The starting design is a 112-residue nanobody with no well-defined modelled position on its target, an excisionase from a Clostridium transposon. All structures and changes in binding described here come from computation, and none has been checked by experiment.

Target sequence: MEKILEEILYVLQELKNSNLQTQKQEKLTYTLDECAAVSGIGKNTLLEETYKVNSTFPYFKVGRKIQVNRDMFEQWLKDMSENHTELRGDKLKCAR

Starting nanobody: EVQLVESGGGLVQAGGSLRLSCVASGIDLEDNDIAWYRQPPGNERDWVATIYDDEPFYADSVKGRFTVSRDNAKNTLYLQMNSLEPEDTATYYCWDWVDDIWGQGTLVTVSS

Numbering is sequential along each chain, with no antibody scheme applied. Each round modifies the template, the best design so far, and is judged against it.

The first round makes D33N/D53E, and predicted affinity for the target improves. The nanobody now settles into a pose. N33 in CDR1 hydrogen bonds to the backbone of target R64, while E53 in CDR2 forms salt bridges with target K43 and K65, despite lying near the target's acidic D33. A neutral amide and a longer acid plausibly suit these sites, though their contributions cannot be separated. This variant becomes the template.

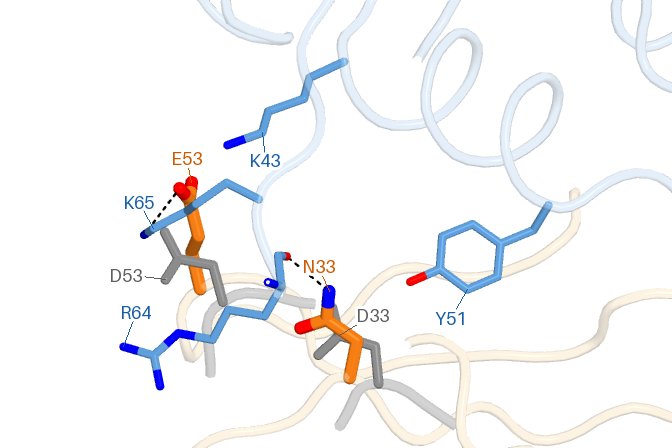
D33N and D53E near target K43, R64 and K65, with old side chains gray, new ones orange and target residues blue. Throughout, dashed lines are the polar contacts of just the one model drawn; the discussion ignores those that don't recur across predictions.

Once D31Q/T50W/Y58S is made, the modelled interaction is undermined, and the pose becomes uncertain. In the template, D31 in CDR1 pairs with target R64. In CDR2, T50 rests against target L47 and Y51, and Y58 makes a backbone hydrogen bond to target N44. Losing the charge or crowding position 50 could each be responsible.

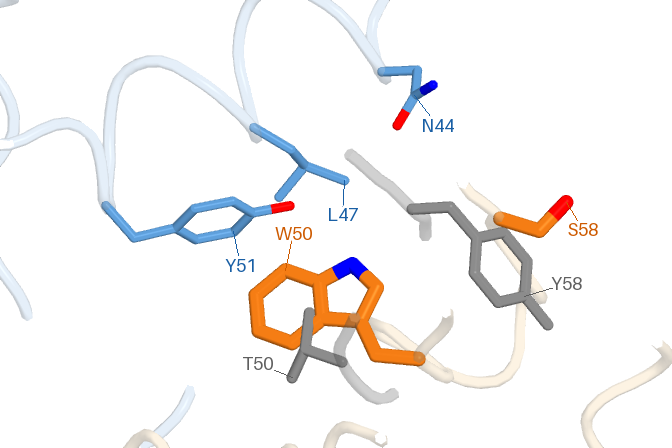
T50W and Y58S with target N44, L47 and Y51.

In terms of predicted binding, T50Y/W97F makes the nanobody inferior to the template. Y50 keeps the threonine's packing and adds a hydrogen bond to target Y51, but framework Y37 loses its bond to that residue's backbone. In CDR3, F97 retains the tryptophan's contacts with target K61, R64 and I66 while giving up Y51, Y59 and K65. New salt bridges from binder D54 and E55 do not rescue what may be a disturbed fit around target Y51.

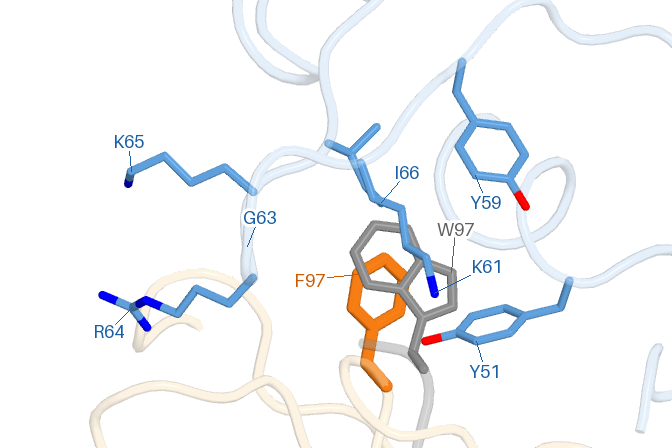
W97F among target Y51, Y59, K61, R64, K65 and I66.

For the D31N/Y52E variant, computed binding deteriorates sharply, and no reliable pose remains. The template's Y52, in CDR2, lies against target L47 and I66 and hydrogen bonds to the I66 backbone. Glutamate would put a charge on that greasy surface, while N31 cannot keep the salt bridge to target R64.

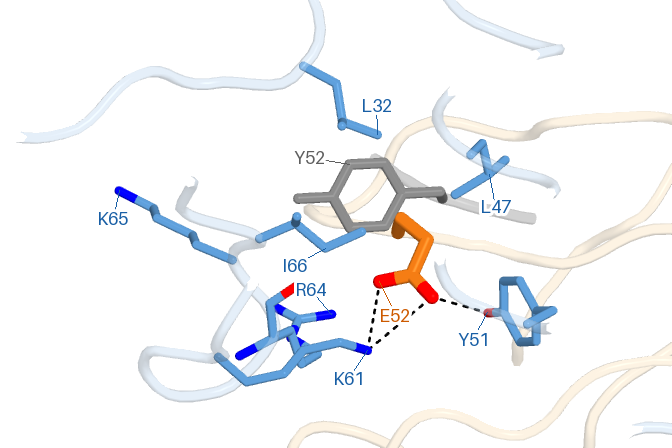
Y52E with target L47, Y51 and I66.

Predicted binding strength for D31Y/Y52V is far lower than for the template, again without a settled pose. Valine is hydrophobic, but lacks tyrosine's reach and hydroxyl, which suggests that greasiness alone is insufficient at position 52. The charge at binder position 31 is also removed again, so that reading is tentative.

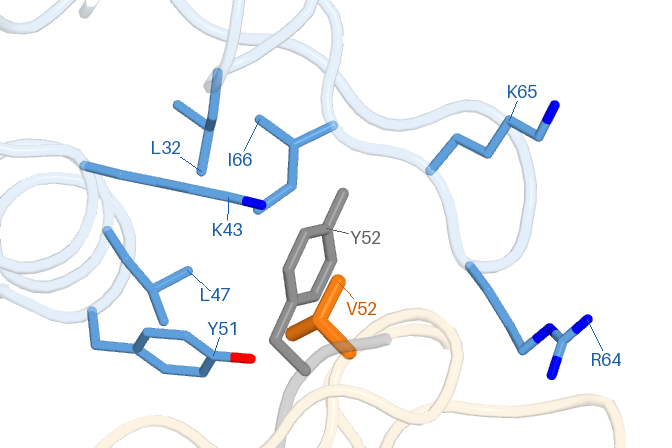
Y52V with target L47, Y51 and I66.

After E55S/Y58L, modelled affinity is reduced. E55 in CDR2 only grazes target K43, and serine makes no lasting contact. L58 preserves the bond to target N44, as a backbone interaction allows. These small differences do not clearly explain the decline.

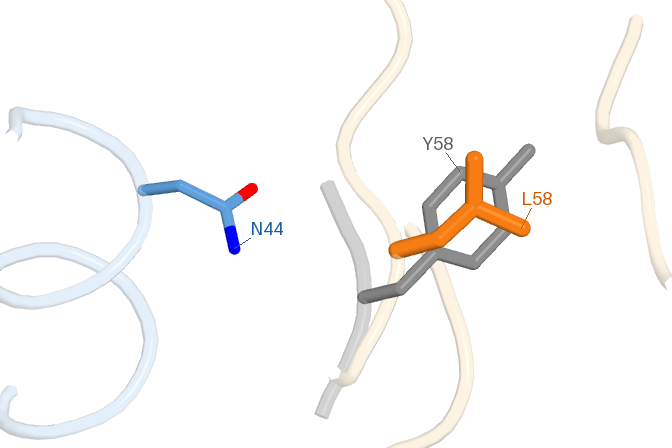
Y58L beside target N44.

Once N33D/F57H is made, the predicted interaction weakens. Returning binder position 33 to aspartate forfeits the hydrogen bond to the target R64 backbone, consistent with a need for the amide's donor group. In CDR2, F57 spreads across target K43, N44 and L47. Histidine hydrogen bonds to N44 but packs only against L47, perhaps a poor exchange. Binder W97 also slips away from target K65.

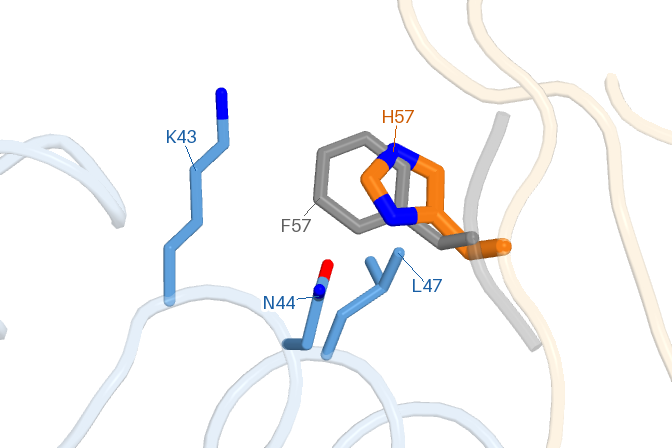
F57H with target K43, N44 and L47.

A35W/V98L is expected to make the nanobody a much poorer binder than the template, and its placement becomes uncertain. A35 in CDR1 sits against target Y51, and V98 in CDR3 against target R64. Both replacements add bulk where contact already exists, so crowding is a reasonable inference.

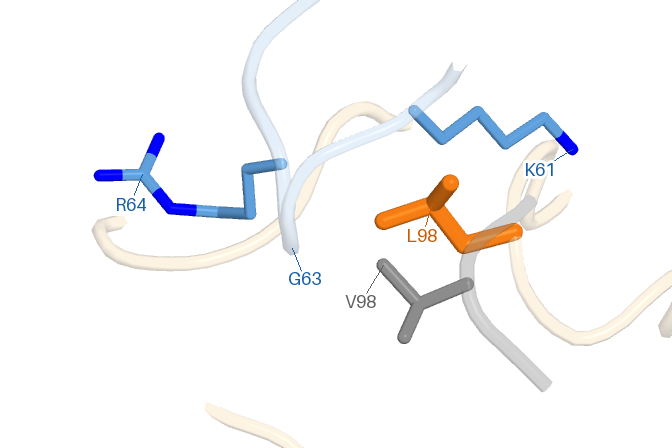
V98L near target K61, G63 and R64.

For the Y58H/W97F variant, predicted binding improves. H58 maintains the backbone bond to target N44, and framework D60 gains a backbone hydrogen bond to target E48. F97 covers less of the target than tryptophan, but keeps its packing with Y51, K61, R64 and I66 and its backbone bond to K61. Since W97F also appears in the third round, its companion matters: Y50 may be harmful, H58 helpful, or both. Y58H and W97F join the template.

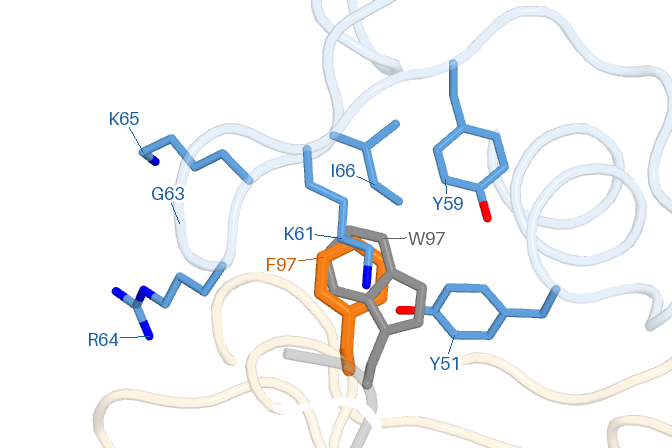
W97F among target Y51, Y59, K61, R64, K65 and I66.

Computed binding strength for E53R/F57M falls far below the template's. M57 touches the same target residues as phenylalanine, namely K43, N44 and L47. R53, however, abandons the salt bridges to target K43 and K65 and merely brushes R64. Reversing the charge beside these lysines is the likelier cause, even though binder E55 picks up a bridge to target K43.

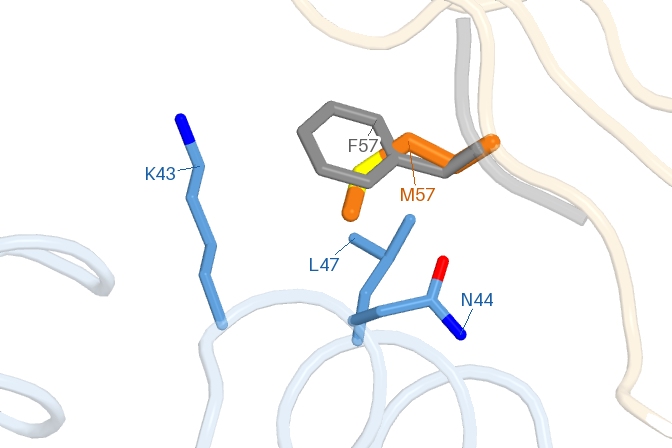
F57M with target K43, N44 and L47.

After D28T/F57Y/H58Y, predicted affinity is essentially unchanged. Position 28 in CDR1 has no persistent target contact with either side chain. Y57 preserves the ring's packing and adds a hydrogen bond to target K43. Y58 keeps the backbone bond to target N44, while binder D60 loses its bond to target E48. Tyrosine appears tolerated at 57, but with no net gain the template stays.

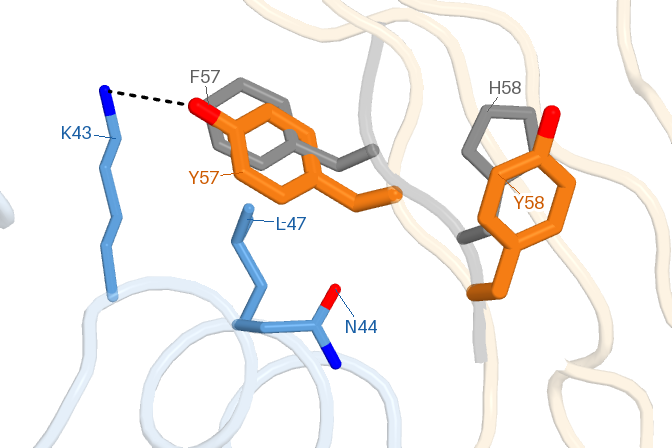
F57Y and H58Y with target K43, N44 and L47.

Once N33R/E53D is made, the computed interaction is undermined. D53 still pairs with target K43 and K65, so the shorter acid can reach them. R33 leans on target R64 without the asparagine's hydrogen bond, bringing positive side chains together. Binder E30 also loses its backbone bond to R64, although D31 gains one, and A35 parts from target Y51. The contacts point more toward position 33.

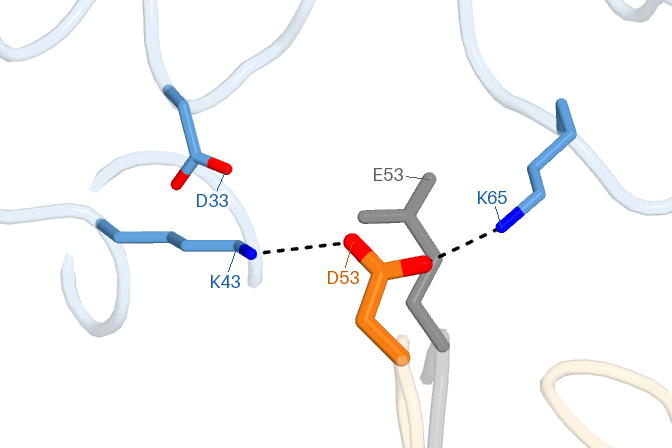
E53D with target D33, K43 and K65.

In the prediction, N33D/V98D leaves the nanobody far inferior to the template. Both new aspartates form salt bridges with target K61, but the old hydrogen bond and packing at target R64 disappear. Binder F97 loses its backbone bond to target K61, E53 its bridge to target K65, and A35 its contact with target Y51. The new charge pairs seem to come at the expense of the wider fit.

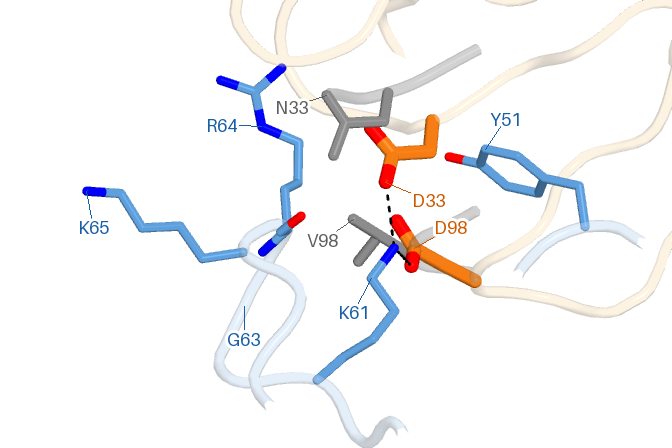
N33D and V98D near target Y51, K61, R64 and K65.

For the A35F/D54S/V98E variant, modelled binding deteriorates severely, leaving no dependable pose. D54 in CDR2 has no stable target contact to lose. More plausibly, the ring at 35 crowds target Y51, or glutamate fails to reproduce valine's compact fit against target R64. Positions 35 and 98 again change together, so neither can be singled out.

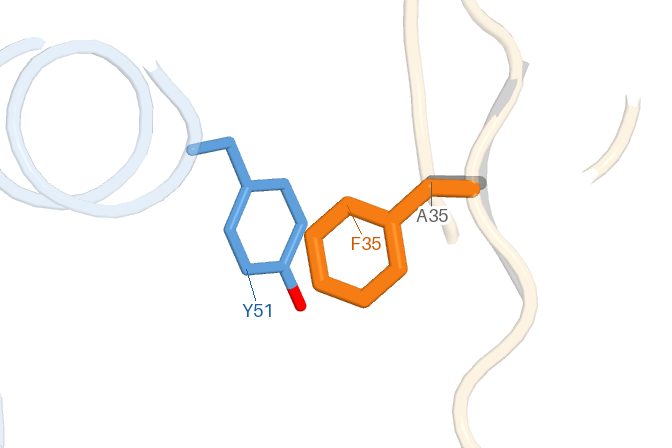
A35F beside target Y51, with the variant laid onto the template's pose.

Predicted binding strength for D31S/N33M/A59S is lower than for the template. D31 by now only skims target R64, and serine gains a backbone hydrogen bond there. M33 packs against target Y51 but gives up the asparagine's bond to the R64 backbone, a loss shared by every replacement of N33. Position 59 in CDR2 stays at the fringe of target E48.

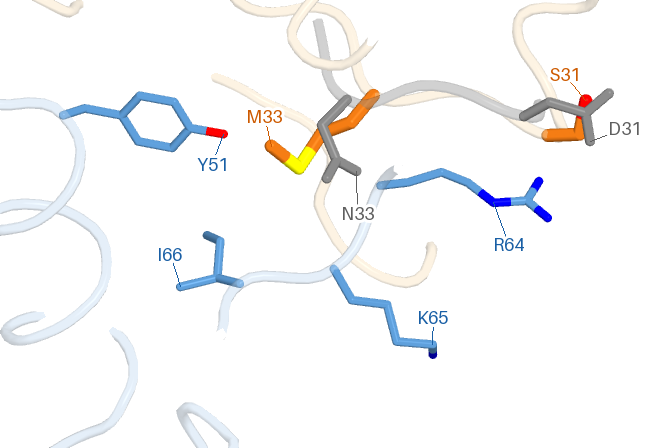
D31S and N33M near target Y51, R64, K65 and I66.

After N32S/H58Y/A59I, predicted affinity improves. S32 in CDR1 and I59 in CDR2 only lightly touch target R64 and E48, respectively, as their predecessors do, and Y58 retains the backbone bond to target N44. Binder D60 loses both its hydrogen bond and its unfavorable charge proximity to target E48, and E53 loses its bridge to target K65. Relief of repulsion may help, but the contacts offer no clear explanation. All three replacements are carried forward.

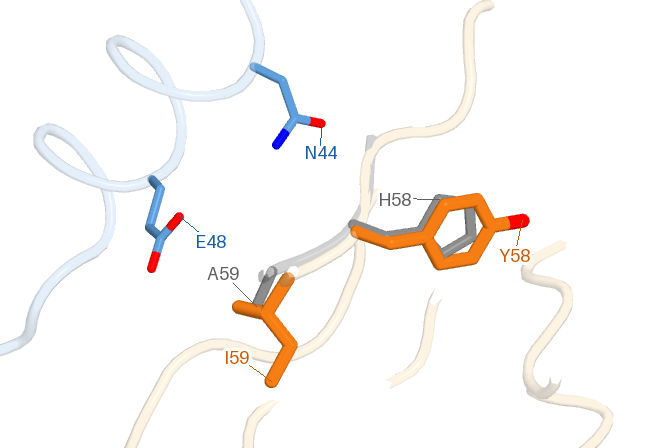
H58Y and A59I with target N44 and E48.

This last template is the best design overall, differing from the start by N32S/D33N/D53E/A59I/W97F, with position 58 back to tyrosine. Its predicted binding is far better than the starting design's, and its interface is modelled with moderate confidence.

Final nanobody: EVQLVESGGGLVQAGGSLRLSCVASGIDLEDSNIAWYRQPPGNERDWVATIYEDEPFYIDSVKGRFTVSRDNAKNTLYLQMNSLEPEDTATYYCWDFVDDIWGQGTLVTVSS

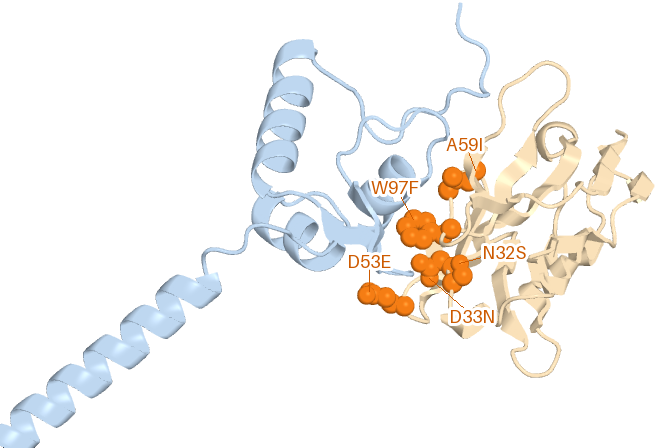
The final complex, with the target pale blue, the binder pale orange and side chains that differ from the start as orange spheres.

The predictions favor a binder that covers target L47, Y51 and I66 with a mix of aromatic and small side chains. Binder Y52 packs against target K43, L47 and I66 and bonds to the I66 backbone, while phenylalanine, or apparently tyrosine, at 57 covers target K43, N44 and L47. F97 spans target Y51, Y59, K61, R64 and I66. Binder Y37, W47 and W95 also gather around target Y51, where small A35 and T50 seem to leave the necessary room.

Around this core, the models favor asparagine at binder position 33 for the target R64 backbone, compact V98 against that arginine, and an acid at 53 facing target K43. Binder D60 pairs with target R88, and backbone hydrogen bonds link binder E30, Y58 and F97 to target R64, N44 and K61, respectively.

Because every replacement is tested in combination, the cautions are inferences. The predictions argue against bulk at binder positions 35 and 50, removing the ring at 52, a positive charge at 53, and replacing N33 or V98. They also disfavor new salt bridges bought at the cost of existing packing and backbone bonds.